# Shaping a nanobody against a DUF4326 protein

The target is a bacterial protein containing a DUF4326 domain. The site consists mostly of loops, with a helical stretch, and offers a mix of charged side chains, hydrophobic patches and exposed backbone.

Target sequence: MPERIQLRRTKGWRKPEGAIVVTRGTKWGNPFVITHVVPTEWWVMDVKYADATSAHEASVDRYREYLPTVPDLDVTELAGHDLACWCPLDQPCHADVLLELANGGAS

Starting nanobody: EVQLVESGGGLVQPGGSLTLSCAASGFTFDDLMMAWYRQAPGKKRELVAYILYDGTTLYMKSVKGRFTISRDNAKNSVYLQMNSLRAEDTAVYYCAAIDDYDDRAYWGQGTLVTVSS

Folding the sequences together gives this model.
């Protein structure tokens, strides 16, 4: 079953073969950027949120709305592939949306 | 100290064209994503287009075919060619530089584009 993978920079770590990178270095990146100025201030674009989780949720919600508006992003390309991103696995991530839509969540 | 300076905004009639420019300084990121966003009065800021370091581009449906984003990596500059402008394109346009690894975005102060007859 396709899964979300967290990219690591630790020595010796390697991305599993066949996983597709969906960071902002690729066309799959989430353009609804999260900014935190100080530990207690989380922003998605120009809107402030209470904490990291609510900011991540909001960014992902916007990504979900955004995908249908970009015809060049065909999620079927991702079907059957694990998806790799920097986001911690315990946080919402746009890769969750991509996994859902690519692998049978489209109904 | 990253700085982004937009220019090229102004008043233009429907159907007209403008070229926005964004000069970036104070960073050396090789994988920096560049983008244009816009914010119309009373609206949330929205993505318009973005361009990856390798030249890959993406456009919102509302602007695809009318706008072209480009970048000159040697000059750390990004451009937005806007053609066939409509009243709905009226907004403050912001250049953004976004680090792929570190959820850090840098914003310019914006340039106003007004499309009105």
């Amino acid at each position: 079953m396709p899964e979300r993978i967290q990219l690591r920079r630790t020595k010796g770590w390697r991305k599993p073969e066949g996983a597709i990178v969906v960071t902002r270095g690729t066309k799959w990146g989430n353009p609804f950027v999260i900014t935190h100025v100080v530990p207690t201030e989380w922003w998605v674009m120009d809107v402030k949120y209470a904490d990291a989780t609510s900011a991540h949720e909001a960014s992902v919600d916007r990504y979900r709305e955004y995908l249908p508006t970009v015809p060049d992003l065909d999620v079927t390309e991702l079907a059957g592939h694990d998806l790799a991103c920097w986001c911690p696995l315990d946080q919402p991530c746009h890769a969750d949306v991509l996994l859902e839509l690519a692998n049978g969540g489209a109904s | 100290e990253v700085q982004l300076v937009e220019s090229g905004g102004g008043l233009v009639q429907p159907g007209g064209s403008l070229t926005l420019s964004c000069a970036a300084s104070g960073f050396t990121f090789d994988d920096l994503m560049m983008a244009w966003y816009r914010q119309a009065p009373g609206k949330k800021r929205e993505l318009v287009a973005y361009i990856l370091y390798d030249g890959t581009t993406l456009y919102m449906k509302s602007v695809k075919g009318r706008f072209t984003i480009s970048r000159d990596n040697a000059k750390n500059s990004v451009y937005l060619q806007m053609n066939s402008l409509r009243a709905e394109d009226t907004a403050v346009y912001y250049c953004a530089a976004i680090d792929d690894y570190d959820d850090r975005a840098y914003w310019g102060q914006g340039t106003l584009v007004t499309v009105s007859s």

All structures here come from a model, and the binding effects are predictions drawn from those structures, with nothing measured. Residues are numbered sequentially along each chain, without an antibody numbering scheme.

At the start, the nanobody's binding loops CDR1 and CDR3 meet target R24, while CDR2 lies against target T26, K27, V70 and L73. Its framework reaches target P31, M45, D46 and the helix. Each mutant is built from and compared with the current lead, initially this design. Replacements are always in the binder.

## Mutant 1

Q: What does M33->N/D102->Y do?

A: Predicted binding is improved, and this becomes the current lead. In CDR1, M33 rests against target R24, whereas N33 hydrogen-bonds to its backbone, a task that suits a small amide. Binder position 102 has no steady contact before or after. The new bond may explain the gain, though neither replacement is tested alone.

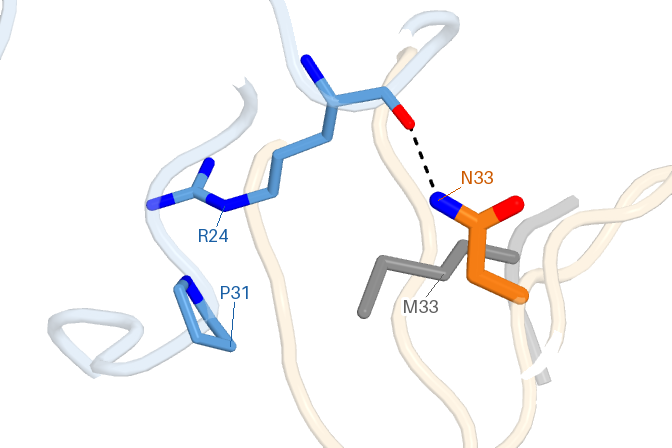
M33->N beside target R24 and P31, with the old side chain in gray, the new one in orange and target residues in blue. These views use one predicted model apiece and draw its polar contacts as dashes; a bond that most other predictions lack is treated as absent in the text.

## Mutant 2

Q: How does L58->K/A105->S fare?

A: It ranks far worse, and the nanobody can no longer be placed reliably. In the current lead, CDR2's L58 nestles against target K27, V70 and L73, and CDR3's A105 meets target V33. Polar replacements probably suit these largely greasy contacts poorly, and target K27 may repel a lysine.

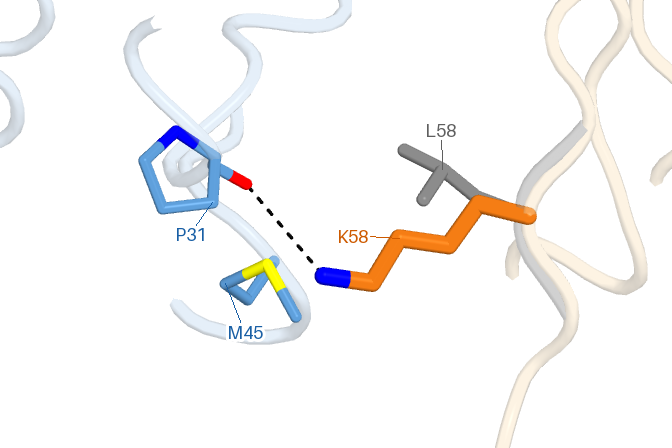
L58->K with target P31 and M45, the old binder overlaid on the new pose.

## Mutant 3

Q: What follows from Y53->P/R104->N?

A: Predicted binding is sharply reduced, with no trustworthy pose to inspect. Beforehand, binder Y53 lies against target G25 and binder R104 only brushes target V33. Proline may distort CDR2, but these modest contacts do not explain so large a drop.

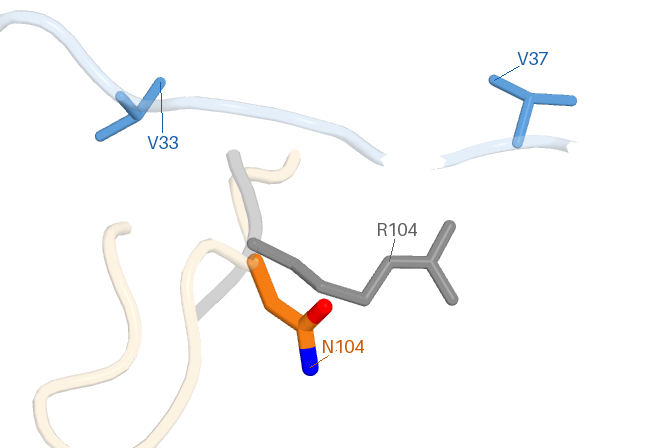
R104->N with target V33 and V37.

## Mutant 4

Q: Where does D100->E/A105->W rank?

A: Far worse, and its placement is uncertain. Both replacements enlarge CDR3 residues already touching the target, D100 at target R24 and A105 at target V33. Crowding by the bulky tryptophan is plausible, although the longer acid could also contribute.

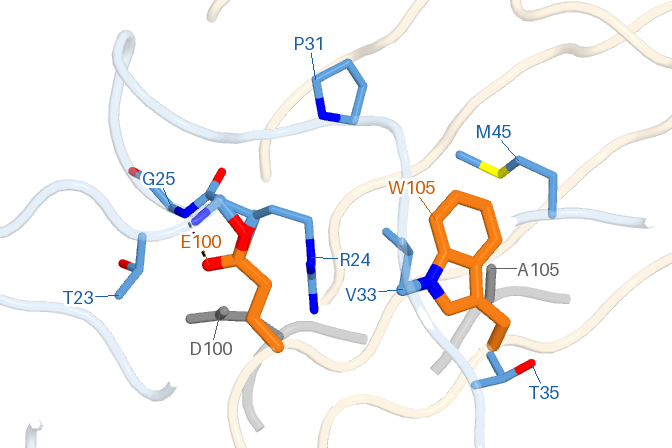
D100->E/A105->W among target T23, R24, G25, P31, V33, T35 and M45.

## Mutant 5

Q: What happens with L58->E/D100->K?

A: Predicted binding is greatly reduced, and no dependable complex emerges. Judging from the old contacts, glutamate would bring a charge to hydrophobic target V70 and L73, while lysine would bring a positive charge near target R24. Either could be costly.

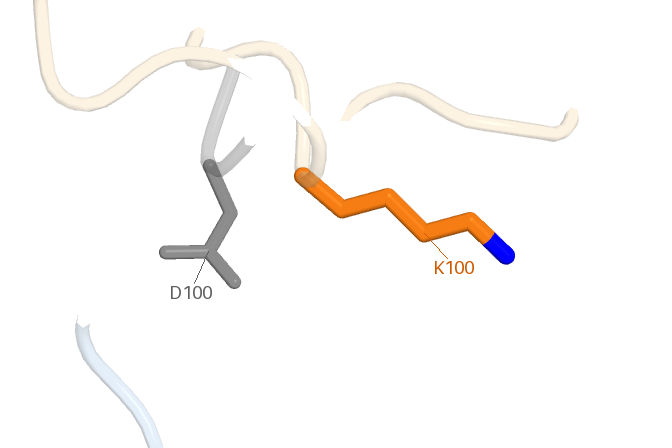
D100->K with the old binder overlaid on the new pose and no target residue near enough to draw.

## Mutant 6

Q: How does Y53->I/D103->N compare?

A: It ranks about the same, so the current lead stays. Binder I53 loses the tyrosine's contact with target G25. In CDR3, N103 exchanges the aspartate's salt bridge to target R24 for a hydrogen bond, suggesting that a neutral polar partner can serve here.

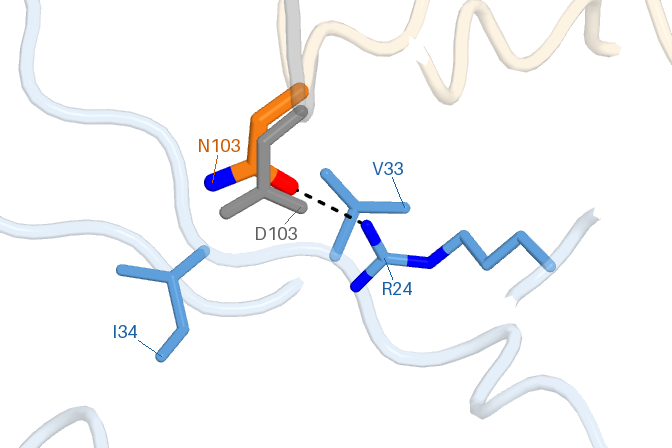
D103->N beside target R24, V33 and I34.

## Mutant 7

Q: What is the effect of Y53->M/Y101->D?

A: Predicted binding is essentially unchanged, and the pair is set aside. Binder Y101 only grazes target R9, whereas D101 forms a salt bridge with it. Meanwhile, binder M53 has no steady contact, and binder Y50 and I98 lose their packing against target P31. Gains and losses may cancel, or the bridge may be worth little in competition with water.

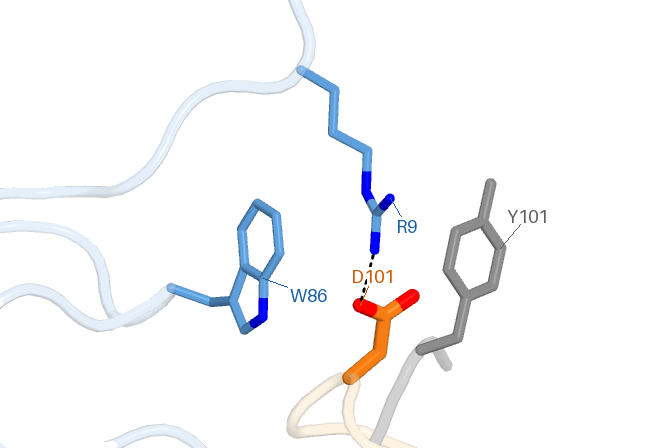
Y101->D with target R9 and W86.

## Mutant 8

Q: What comes of L58->V/D103->W?

A: The mutant ranks far worse and has no reliable pose. Valine may be too short to fill leucine's place against target K27, V70 and L73. Tryptophan removes the charge that pairs with target R24 and adds a large ring. The two effects cannot be separated.

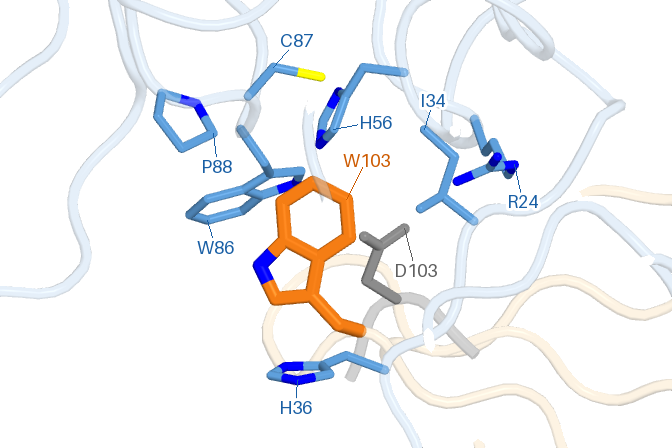
D103->W with target R24, I34, H36, H56, W86, C87 and P88.

## Mutant 9

Q: How does the design respond to L52->T/A105->K?

A: Its predicted binding is heavily reduced, leaving the new contacts uncertain. In the current lead, CDR2's L52 leans on target T26, which a smaller threonine may cover less well. Lysine at binder position 105 would also put a long, charged side chain by hydrophobic target V33.

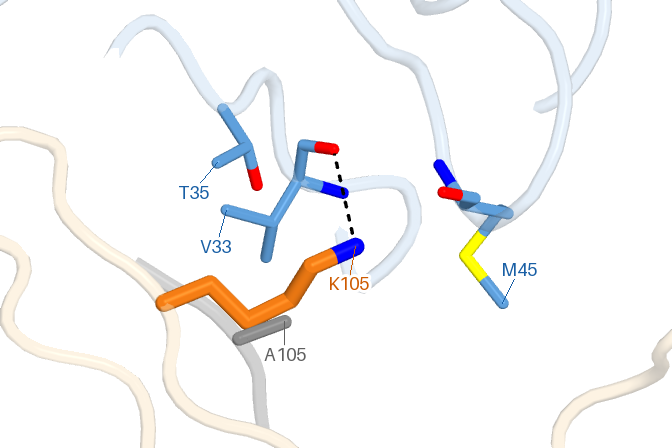
A105->K near target V33, T35 and M45.

## Mutant 10

Q: What does Y53->R/L58->I change?

A: The ranking is about level, and the current lead is kept. Binder R53 finds no steady partner, and I58 retains the contact with target K27 but not with V70 or L73. A hydrophobic side chain of leucine's size seems acceptable even without the full set of contacts.

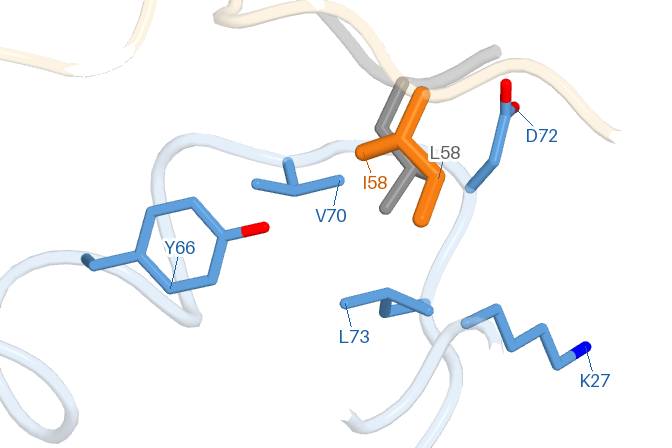
L58->I among target K27, Y66, V70, D72 and L73.

## Mutant 11

Q: Where does N33->L/D103->T land?

A: It ranks far worse, with no convincing placement on the target. Both replacements alter partners of target R24. Leucine's side chain cannot make the hydrogen bond that binder N33 offers the backbone, and threonine cannot reproduce the salt bridge of binder D103. Either loss, or their combination, may be responsible.

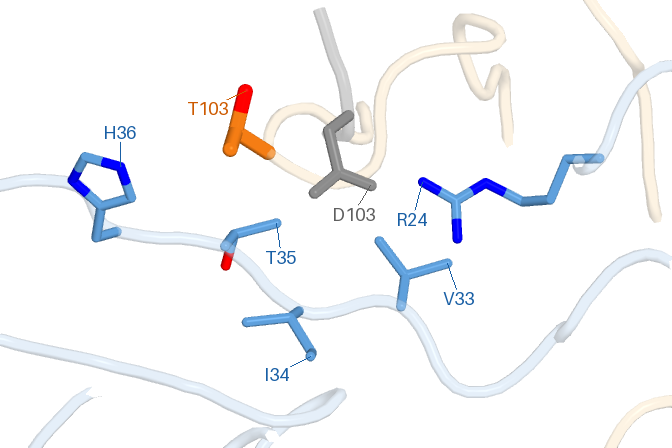
D103->T with target R24, V33, I34, T35 and H36.

## Mutant 12

Q: What about L52->S/Y101->Q?

A: Predicted binding is strongly reduced, and the pose is unreliable. Binder Y101 has only a glancing contact with target R9, and its replacement is tolerated in mutant 7. Suspicion therefore falls on losing binder L52 against target T26, as in mutant 9, though neither mutant isolates that change.

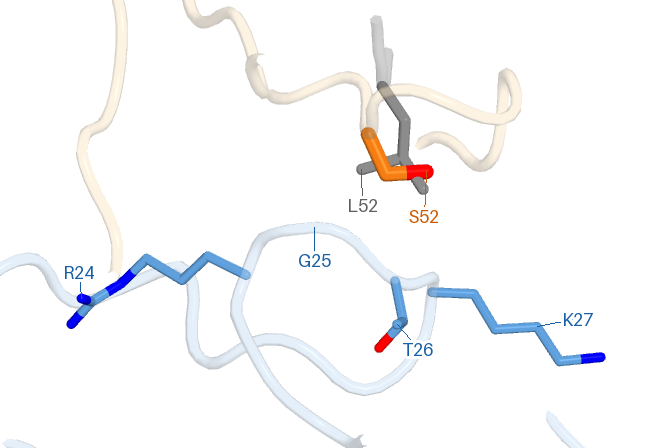
L52->S beside target R24, G25, T26 and K27.

## Mutant 13

Q: How does Y53->F/T56->V perform?

A: It ranks worse. Binder F53, lacking the tyrosine hydroxyl, only skims target G25, and binder position 56 has no steady contact either way. Elsewhere, packing against target P31 and P71 is lost. Mutant 10 has those same losses without a penalty, so the contacts leave this result unexplained.

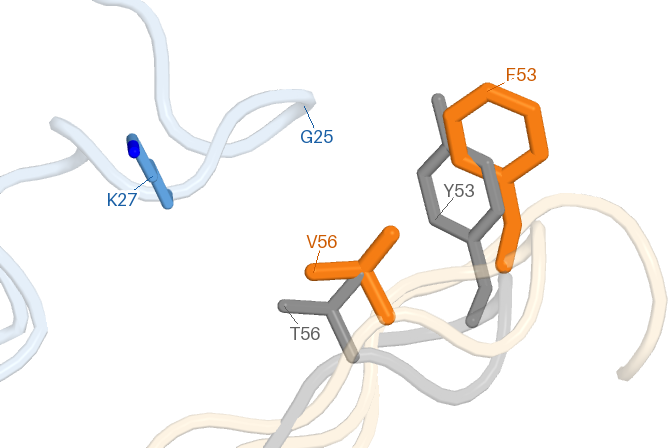
Y53->F/T56->V with target G25 and K27.

## Mutant 14

Q: What results from L32->Y/D100->A?

A: Predicted binding is greatly improved, making this the current lead. Where binder D100 rests against target R24, A100 forms a backbone-to-backbone hydrogen bond with target G25. Binder D99 and Y102 also gain backbone hydrogen bonds to target R24, although packing against target V33 loosens.

Removing the acid may let CDR3 settle along the target loop. Binder position 32 has no steady contact before or after, but the tyrosine could help indirectly.

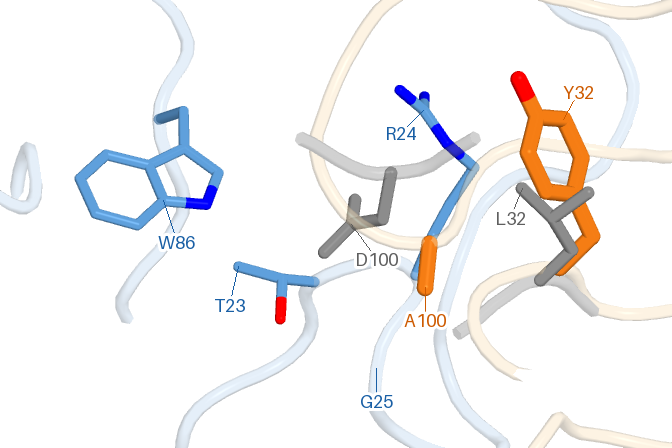
L32->Y/D100->A with target T23, R24, G25 and W86.

## Mutant 15

Q: What does D103->Q/R104->A do to the current lead?

A: Predicted binding is reduced. The salt bridge from binder D103 to target R24 gives way to faint contacts between glutamine and target R24, V33 and I34. Binder position 104 touches the target only lightly in either form. The lost bridge may matter, but mutant 6 tolerates its absence, so glutamine's fit or the missing arginine could be involved.

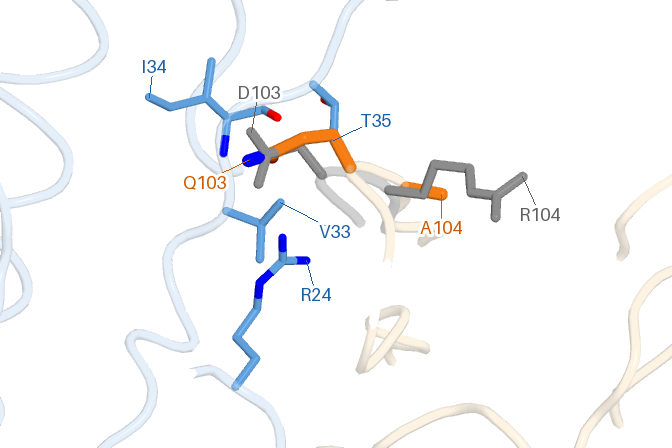
D103->Q/R104->A beside target R24, V33, I34 and T35.

## Mutant 16

Q: How does D30->R/D103->T rank?

A: About the same, so neither replacement is carried forward. Binder position 30 makes no steady contact, and T103 trades the salt bridge for light contact with target R24, V33 and I34. The bridge again looks dispensable. This points toward N33->L as the problem in mutant 11, although the surrounding sequence differs.

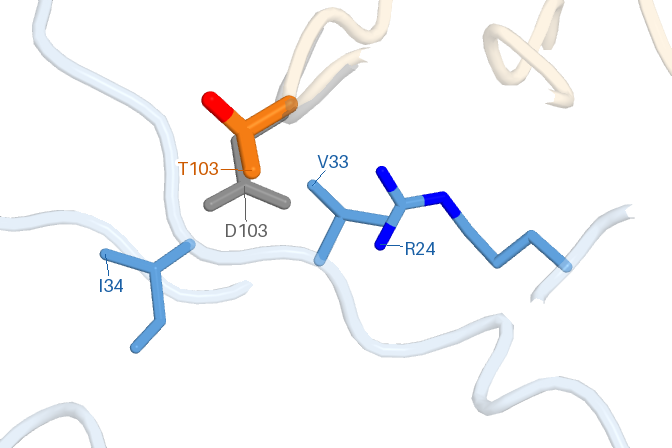
D103->T near target R24, V33 and I34.

## Mutant 17

Q: What is the outcome of A100->L/A105->L?

A: It ranks better and becomes the current lead. Binder A105 only just reaches target V33 and T35, whereas L105 sits firmly against V33. Binder L100 gives up the backbone bond to target G25 and merely brushes that loop. In the framework, Q39 gains a hydrogen bond to target D46, while binder R45 loses its salt bridge there and its contact with target M45. Better hydrophobic packing by L105 is a plausible, untested reason for the gain.

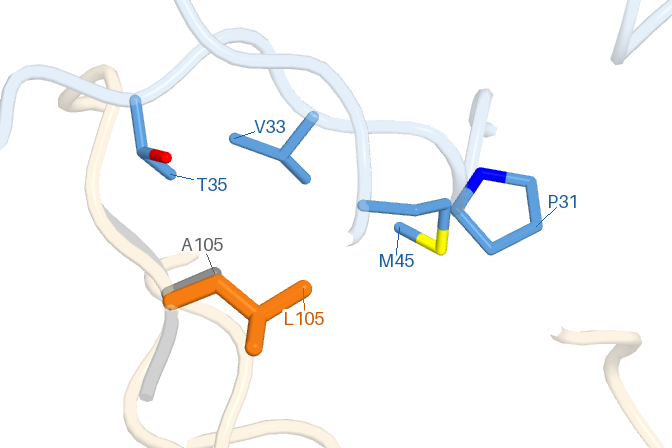
A105->L with target P31, V33, T35 and M45.

## What this target wants

The best design overall is mutant 17, which ranks far better than the start and differs from it by L32->Y/M33->N/D100->L/D102->Y/A105->L.

Final nanobody: EVQLVESGGGLVQPGGSLTLSCAASGFTFDDYNMAWYRQAPGKKRELVAYILYDGTTLYMKSVKGRFTISRDNAKNSVYLQMNSLRAEDTAVYYCAAIDLYYDRLYWGQGTLVTVSS

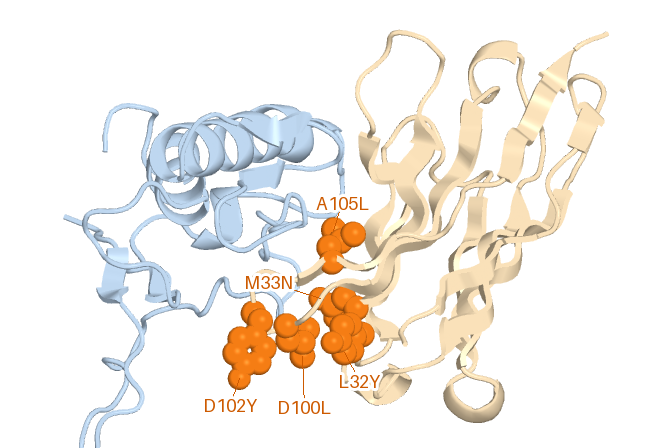
The final complex, with the target in pale blue, the binder in pale orange and side chains that differ from the start as orange spheres.

The predictions favor a binder that surrounds target R24 with polar contacts: an asparagine at binder position 33, and backbone hydrogen bonds involving positions 99 and 102. Binder position 100 does best in designs with uncharged alanine or leucine. Position 103 keeps its aspartate, though small polar residues can be tolerated.

They also favor medium-sized hydrophobic side chains, with binder L52 against target T26, leucine or isoleucine at 58 against target K27, and L105 against target V33. Framework residues Y37, L47 and W107 cover target P31, M45 and Y66, while framework K44 and K64 pair with target E65 and D72. These framework positions are never varied, so their preferences are unknown.

The predictions argue against small polar residues at binder position 52, proline at 53, charge or valine at 58, leucine at 33, long charged residues at 100, tryptophan at 103, and serine, lysine or tryptophan at 105. Because every replacement comes with a partner, each of these preferences remains an inference.